Engineer: The target is a putative nickel-responsive regulator from Archaea. Its sequence is: MPKETTRVSLTLPEELLKKIDKVVKTGDYSSRSKAVRDALRDFLANHKWRGELSGKVFGAIILVYDHDTPDLVNKLLDIQHGFRSLINSVQHLHVSESDCLETLIIQGDSEKVRELVNKLKSLRGVKQVKLTTVGK
The starting minibinder, and so the first parent, is: SRLRRAIRQQRANIRYQERILRLYIRPYRYYRYRSPDSARYWAFLVRNQIRQIRFYRRYLRSLLRQL

The predicted pose of the binder on its target:
């Protein structure tokens, strides 16, 4: 184990660390390190997959955002309007007092899909952006 | 109770869905005399949002019948 791993130190928001520790405590993972390792593998797989996308794709973008952030919803609408040729459908779900889940079913050029994801990620008040695609 | 909590959550969800519908209607009205392509996009979103609201209202009614 020591020869296969490198020890590092990270600074994380306390709220996030408590959530990770809860996952470990419920028995889903045997240690904090294993939970973090699996999360990093998923993160890297998603980045690599997006970076290796080519041609036409079909998929979904899932975003979570704070709908009370000033001007955020209008900015989301403007961005989505500019990428309207990619968007097949949009669904919304109110998940808490301030948070909304939004799903975009998308189809189109992989480069433009990546641009859309990046623009959504850049907005203040957007908490998560997940892309799931399938190839042609 | 779980049922009453689910009912409250769906009522809040429907109110939010109706807010989104109103936000879609404004750009539709703006573009319908300016850009047919943009107007079709917003009209599609309006129609889709109305269908989603119908689904959530039916679900809420089914929860209320369980009271």
């Amino acid at each position: 184990m020591p020869k296969e791993t490198t020890r590092v130190s990270l600074t994380l928001p306390e709220e996030l660390l408590k959530k990770i520790d809860k996952v470990v405590k419920t028995g889903d993972y045997s240690s904090r390190s294993k939970a973090v390792r699996d999360a990093l593998r998923d993160f890297l797989a998603n980045h690599k997959w997006r970076g290796e996308l080519s041609g036409k794709v079909f998929g979904a973008i899932i975003l979570v955002y704070d709908h009370d952030t000033p001007d955020l919803v209008n900015k989301l609408l403007d961005i989505q309007h500019g990428f309207r040729s990619l968007i097949n459908s949009v669904q919304h779900l109110h998940v808490s007092e301030s948070d909304c889940l939004e799903t975009l079913i998308i189809q189109g050029d992989s480069e433009k899909v990546r641009e859309l994801v990046n623009k959504l990620k850049s907005l203040r008040g957007v908490k998560q952006v997940k892309l799931t695609t399938v190839g042609k | 109770s779980r049922l009453r909590r689910a009912i409250r959550q769906q009522r809040a969800n429907i109110r939010y869905q109706e807010r989104i519908l109103r936000l879609y209607i404004r750009p539709y009205r703006y573009y319908r005399y300016r850009s047919p392509d943009s107007a079709r996009y917003w009209a599609f979103l309006v129609r889709n949002q109305i269908r989603q609201i119908r689904f959530y209202r039916r679900y809420l009614r089914s929860l209320l019948r369980q009271l």

Analyst: Everything here is computed, not measured: the structures are predicted, and a model scores each predicted interface to estimate how binding shifts.

Engineer: The first candidate carries Y56I, late in the binder's helix 2. Claim: it and the parent bind the target about equally. True or false?

Analyst: False; the variant is predicted to bind worse. In the parent, Y56 lies against L93 on a target strand, while I56 keeps no lasting contact. Two neighbors slip as well: the binder's N13 loses its H-bond to the backbone of the target's H94, and F44 no longer touches the target's S89. The likely reason is that isoleucine lacks the broad aromatic ring that covered L93. The parent is unchanged.

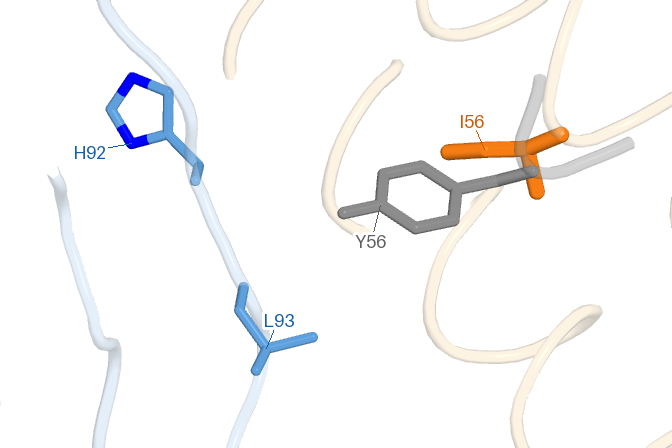
Close-up of Y56I, with the old side chain in gray, the new one in orange and the target's H92 and L93 in blue. Only one of the repeated predictions is pictured each time, with dashes for its possible hydrogen bonds; a bond that most other predictions lack is treated as absent in the text.

Engineer: Next, three substitutions together: N13E and L23Y in helix 1, D37W at the start of helix 2. How does the set change binding?

Analyst: It erodes binding badly, by prediction. In the parent, N13 H-bonds to the backbone of the target's H94 and rests on that residue, L23 lightly touches the target helix at V73, N74 and L77, and D37 forms a salt bridge with the target's R84. None of the three replacements is placed with confidence. Tryptophan has no charge to offer R84, which probably hurts, but the candidate can't say how the damage divides among the three. The parent stays.

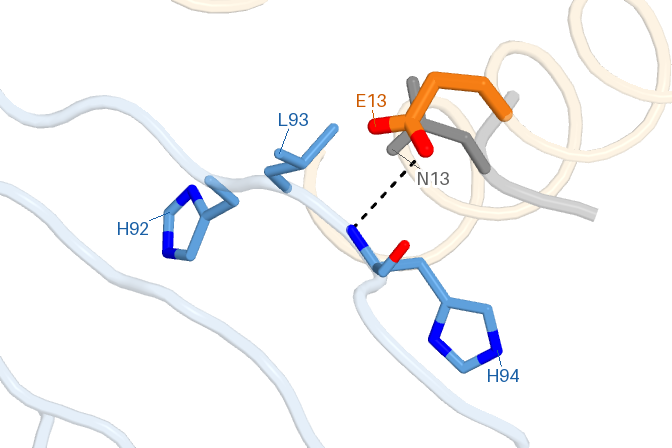
Close-up of N13E, with the target's H92, L93 and H94.

Engineer: Y31W, near the end of helix 1. Good or bad for binding?

Analyst: Neither good nor bad, according to the model. Y31 packs against H81 on the target helix, and W31 does the same. The binder's L23 also picks up a contact with the target's V73, without a visible benefit. One large aromatic seems to serve as well as the other here. With no gain, the substitution isn't carried forward.

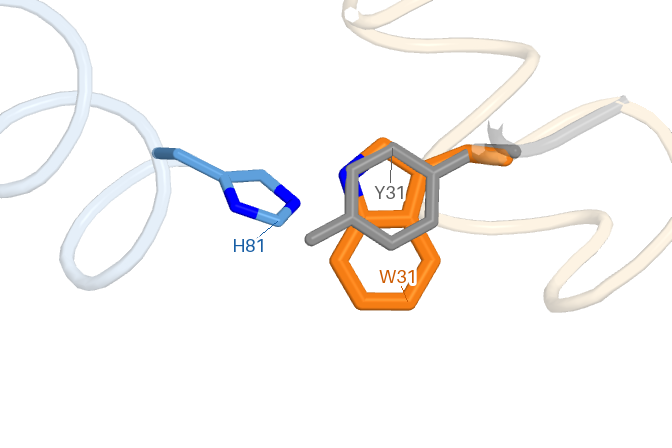
Close-up of Y31W, with the target's H81.

Engineer: L23I, in the middle of helix 1. Is binding preserved, improved or reduced?

Analyst: Reduced, the model predicts. L23 only grazes the target's V73, N74 and L77, and I23 has no reliable position at all. The two side chains are equally greasy and equal in size, differing only in where they branch, so shape may matter. Contacts this faint don't really explain the loss. The parent holds.

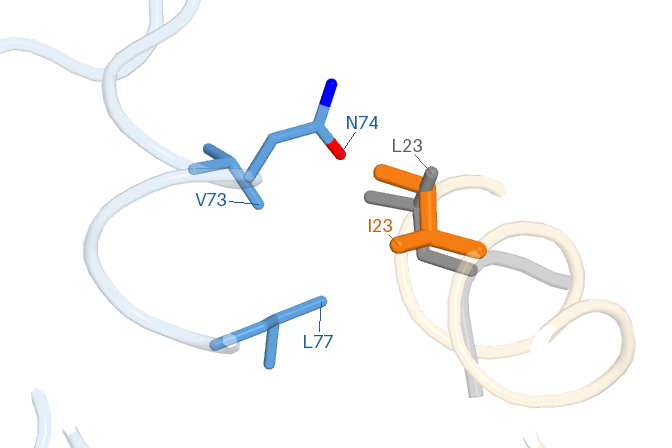
Close-up of L23I, with the target's V73, N74 and L77.

Engineer: Another triple, all in helix 1: A12H, Q17T and R19L. Would it leave the binder binding any differently from the parent?

Analyst: Yes, much more weakly, by prediction. In the parent, A12 brushes the target's H94, Q17 H-bonds to the backbone of the target's H92 while packing on that residue, and R19 H-bonds to H67 in a target loop. The model is unsure where any of the new side chains goes. Leucine can't H-bond through its side chain, so the link to H67 is probably forfeited, though the three effects can't be separated. The parent is kept.

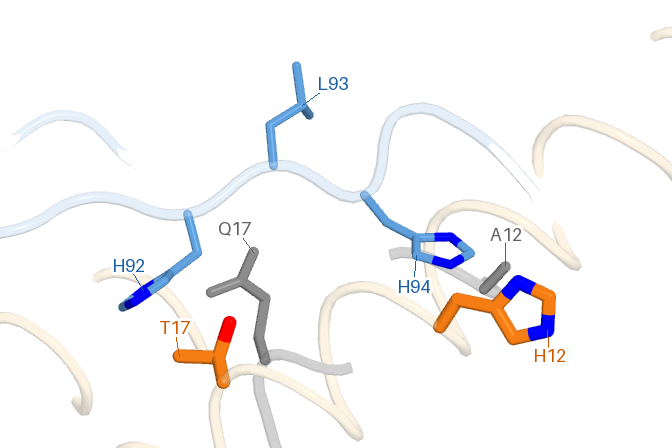
Close-up of Q17T and A12H, with the target's H92, L93 and H94.

Engineer: Back to position 56 with Y56F. True or false: it changes binding very little?

Analyst: True, as far as the predictions go. F56 covers the target's L93 just as Y56 does. The two differ only by a hydroxyl, so in this parent the ring appears to do the work. That fits the loss seen with isoleucine, which has no ring. An even result leaves the parent in place.

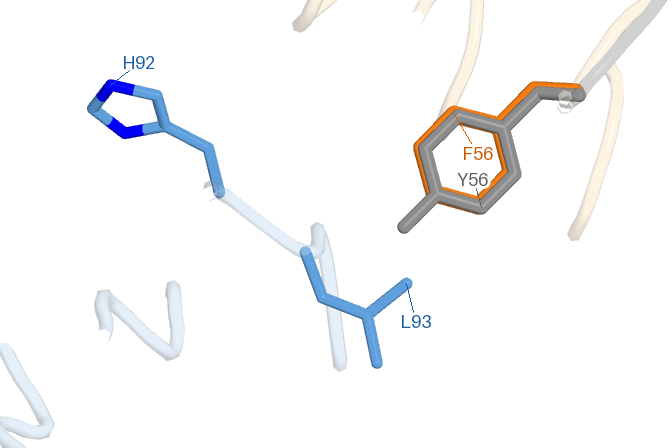
Close-up of Y56F, with the target's H92 and L93.

Engineer: Y41V, in the first half of helix 2. Claim: the variant and the parent bind about equally. True or false?

Analyst: False; the variant is expected to bind far worse. Y41 packs on two residues of the target helix, H81 and R84. V41 isn't confidently placed against either. Valine is much smaller and has no ring, so it probably leaves that surface uncovered. The parent remains.

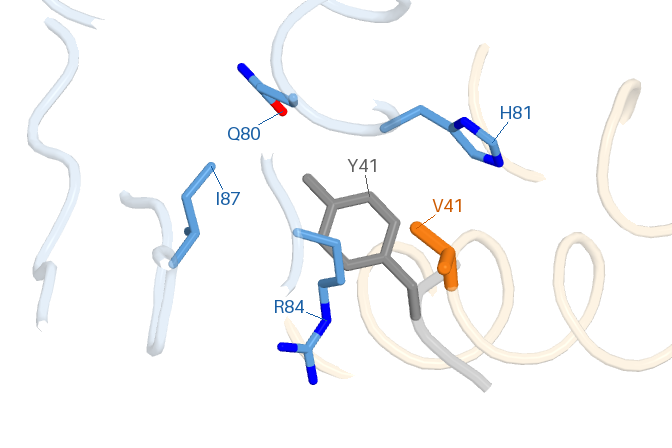
Close-up of Y41V, with the target's Q80, H81, R84 and I87.

Engineer: Now Y16L and R19T in helix 1, with Y41H in helix 2. How does the trio change binding, briefly?

Analyst: It cuts predicted binding sharply. Y16 H-bonds to the target's Y65 and packs on its H67, H94 and C100; R19 H-bonds to H67; Y41 covers H81 and R84. All three replacements lack a trustworthy pose. Leucine can neither H-bond to Y65 nor offer an aromatic face, a plausible part of the loss. Still, three contact points changed at once, so no single one can be blamed. The parent stands.

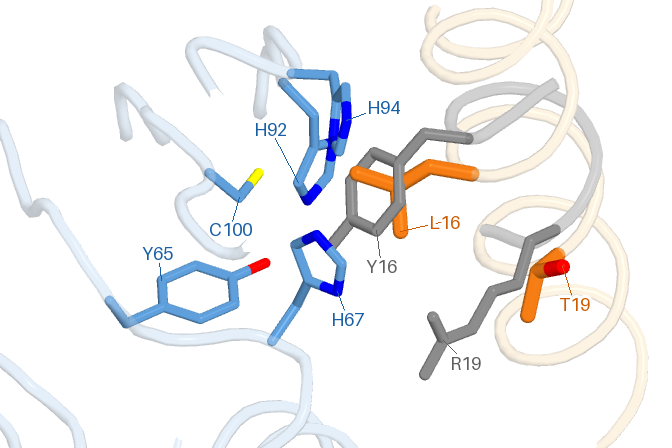
Close-up of Y16L and R19T, with the target's Y65, H67, H92, H94 and C100.

Engineer: A12L in helix 1, plus Y41K and F44I in helix 2. Good or bad?

Analyst: Bad, and by a wide margin in the predictions. The parent's A12 barely meets the target's H94, Y41 packs on H81 and R84, and F44 sits on N88 and S89 at the edge of a target strand. None of the new residues settles into a dependable position. K41 would bring a positive charge near the target's R84, which is also positive, and that may contribute. The shares of the three remain unknown, and the parent doesn't change.

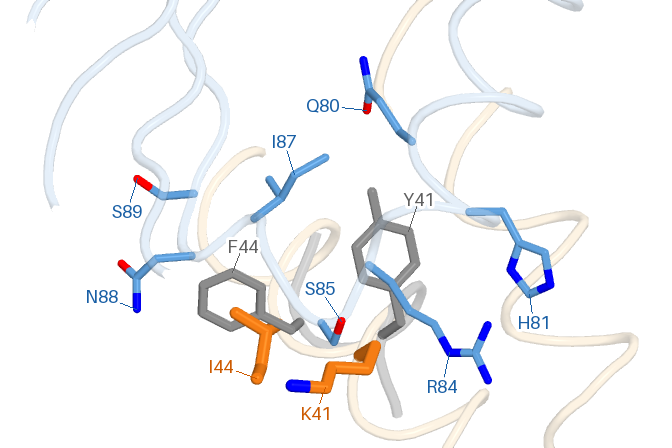
Close-up of Y41K and F44I, with the target's Q80, H81, R84, S85, I87, N88 and S89.

Engineer: Y16W, alone in helix 1. Is binding preserved, improved or reduced?

Analyst: Improved, by the model's estimate. Y16 had an H-bond to the target's Y65 and packed on H67, H94 and C100. W16 gives up that H-bond but packs on Y65 while keeping the other three contacts. Tryptophan's larger aromatic surface probably more than repays the lost H-bond. This candidate becomes the parent, so W16 is carried forward.

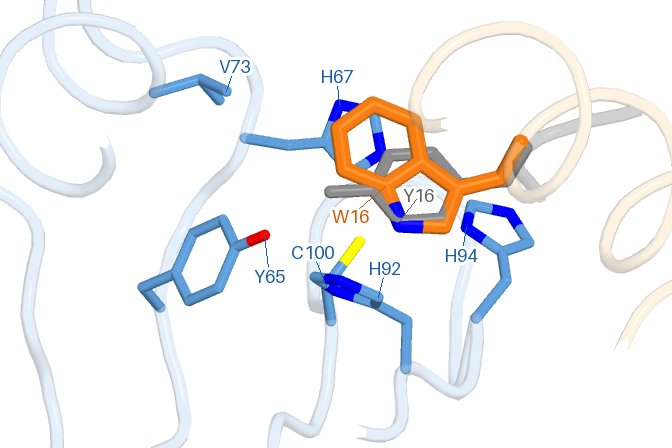
Close-up of Y16W, with the target's Y65, H67, V73, H92, H94 and C100.

Engineer: On that new parent, Y24P in helix 1. Does the binder bind any differently?

Analyst: Yes, far more weakly, the model predicts. Y24 packs on the target's L77 and H-bonds to its H92; P24 holds neither. The binder's W16 lets go of Y65 and Y31 lets go of H81, although W16 gains H92, and L23 gains V73 and L77. Proline tends to disrupt a helix, which would fit contacts shifting along helix 1. The W16 parent is retained.

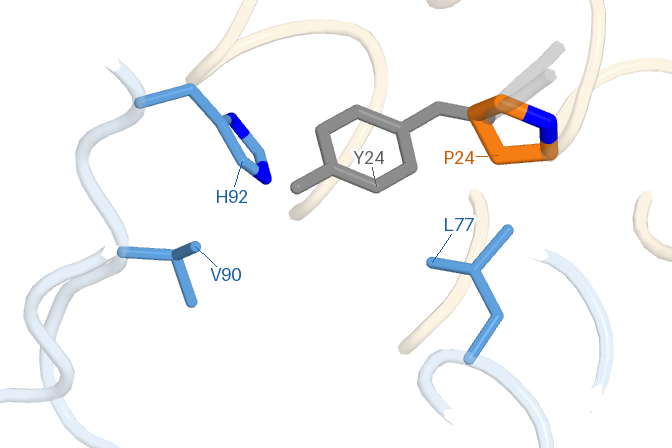
Close-up of Y24P, with the target's L77, V90 and H92.

Engineer: Y41Q, in helix 2. True or false: it changes binding very little?

Analyst: False; predicted binding deteriorates severely. Y41's packing on the target's H81 and R84 gives way to a glutamine the model can't place with confidence. Glutamine is polar but has no ring, so it is probably a poor substitute for tyrosine's broad face. The parent stays as it was.

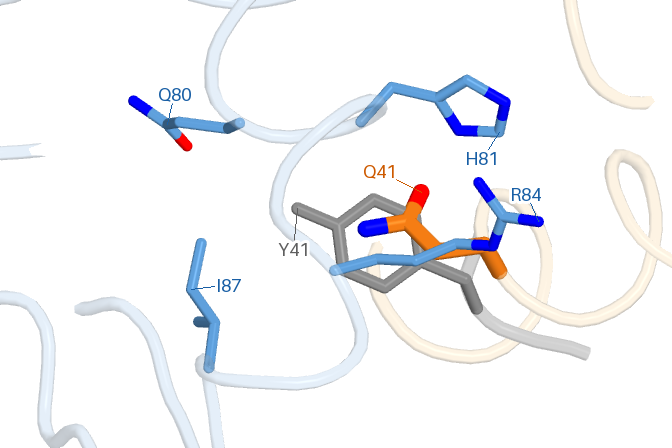
Close-up of Y41Q, with the target's Q80, H81, R84 and I87.

Engineer: Y24H, in helix 1. Claim: it binds about as well as the parent. True or false?

Analyst: False; it is predicted to bind worse. Where Y24 packs on the target's L77 and H-bonds to its H92, H24 only skims both. The binder's Q49 gains an H-bond to H92, but that doesn't make up the difference. Histidine's ring is smaller and more polar, so it likely covers L77 less well. The parent is kept.

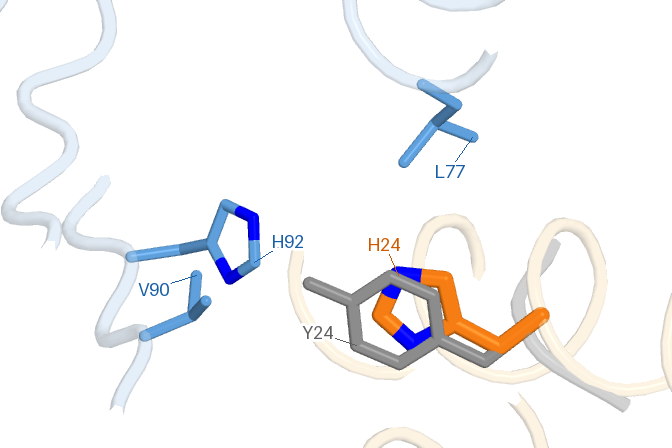
Close-up of Y24H, with the target's L77, V90 and H92.

Engineer: P27R, further along helix 1. What does it do to binding?

Analyst: It boosts predicted binding strongly. P27 has no lasting contact with the target. R27 H-bonds to N74, both to its side chain and to its backbone, packs on L77 and forms a salt bridge with D78, all on the target helix. Nearby, the binder's W16 reaches V73 and L23 packs on L77. The likeliest reason is charge: a positive side chain now meets the negative D78. This candidate is the new parent, carrying W16 and R27.

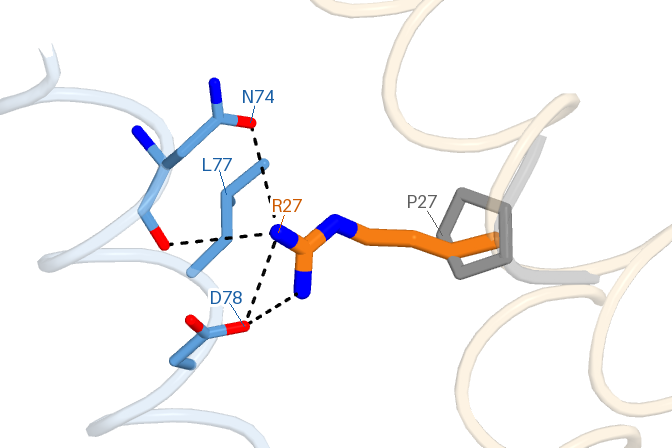
Close-up of P27R, with the target's N74, L77 and D78.

Engineer: Three at once: Q17N in helix 1, F44M and Q52W in helix 2. Good or bad for binding?

Analyst: Good, the model predicts. Yet the changed positions keep the contacts they had: N17 still H-bonds to the backbone of the target's H92 and packs on it, M44 still packs on N88, and W52 still H-bonds to the backbone of V90 and packs on Q91. The visible gains lie elsewhere, with the binder's Y41 reaching I87 and Y56 H-bonding to Q91. The contacts don't show which substitution helps, so the credit stays with the set. All three join the parent.

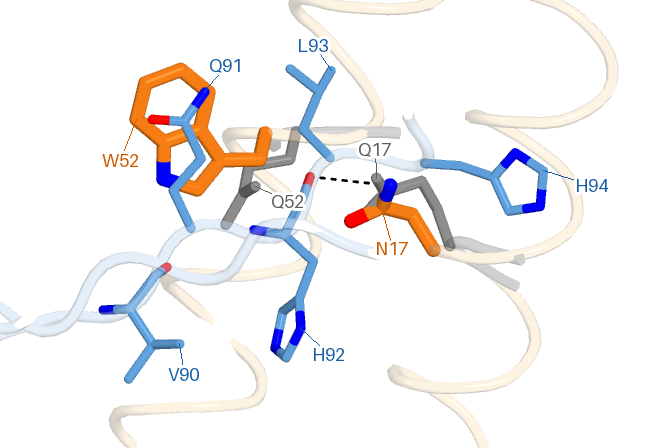
Close-up of Q52W and Q17N, with the target's V90, Q91, H92, L93 and H94.

Engineer: L45W, in the middle of helix 2. Is binding preserved, improved or reduced?

Analyst: Reduced, and heavily, by prediction. L45 packs on the target's V90; W45 packs on V90 plus N88 and S89, and the binder's Y41 gains H-bonds to Q80. Against that, R27 loses its H-bond to the side chain of N74, D37 its salt bridge with R84, and S38 its packing on H81. Tryptophan is much bulkier than leucine, so it may fit locally while disturbing its neighbors. The parent survives.

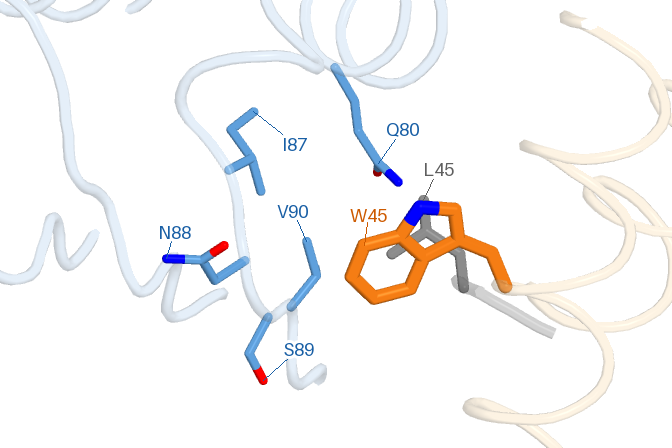
Close-up of L45W, with the target's Q80, I87, N88, S89 and V90.

Engineer: So which design is the best overall?

Analyst: The parent that L45W failed to displace. It differs from the start by Y16W, Q17N, P27R, F44M and Q52W, and is predicted to bind far more strongly. Its sequence is: SRLRRAIRQQRANIRWNERILRLYIRRYRYYRYRSPDSARYWAMLVRNQIRWIRFYRRYLRSLLRQL

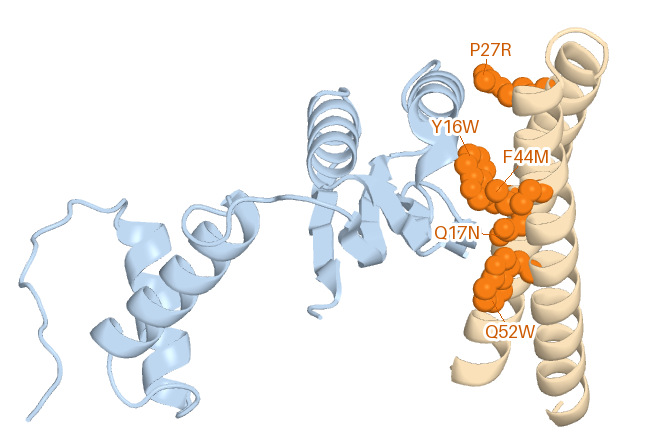
The whole final complex, with the target in pale blue, the binder in pale orange and the side chains that differ from the start as orange spheres.

Engineer: What does this target want from a binder?

Analyst: The predictions favor large aromatics at several binder positions. At 16, tryptophan beats tyrosine over the target's Y65, H67, H94 and C100. At 41, tyrosine should stay: valine and glutamine each cost a great deal alone, and histidine and lysine appeared only in losing sets. At 24, tyrosine outdoes histidine and proline. Position 56 needs a ring, with tyrosine and phenylalanine about even when tested, and 31 accepts tyrosine or tryptophan.

Charge pays where it finds its opposite. Arginine at 27, facing the target's D78, is the clearest single gain, and keeping D37 opposite R84 looks sensible, though its replacement was tested only in a set.

Along the target's strand, side chains that H-bond to the backbone recur: N13 to H94, N17 to H92, N48 and W52 to V90. Asparagine at 17 and tryptophan at 52 are supported only as part of a set, along with methionine at 44.

Leucine is favored at 23 over isoleucine and at 45 over tryptophan. What to avoid, then, is proline at 24, small or ringless side chains at 41, and extra bulk at 45, where more local contacts still came with much weaker predicted binding.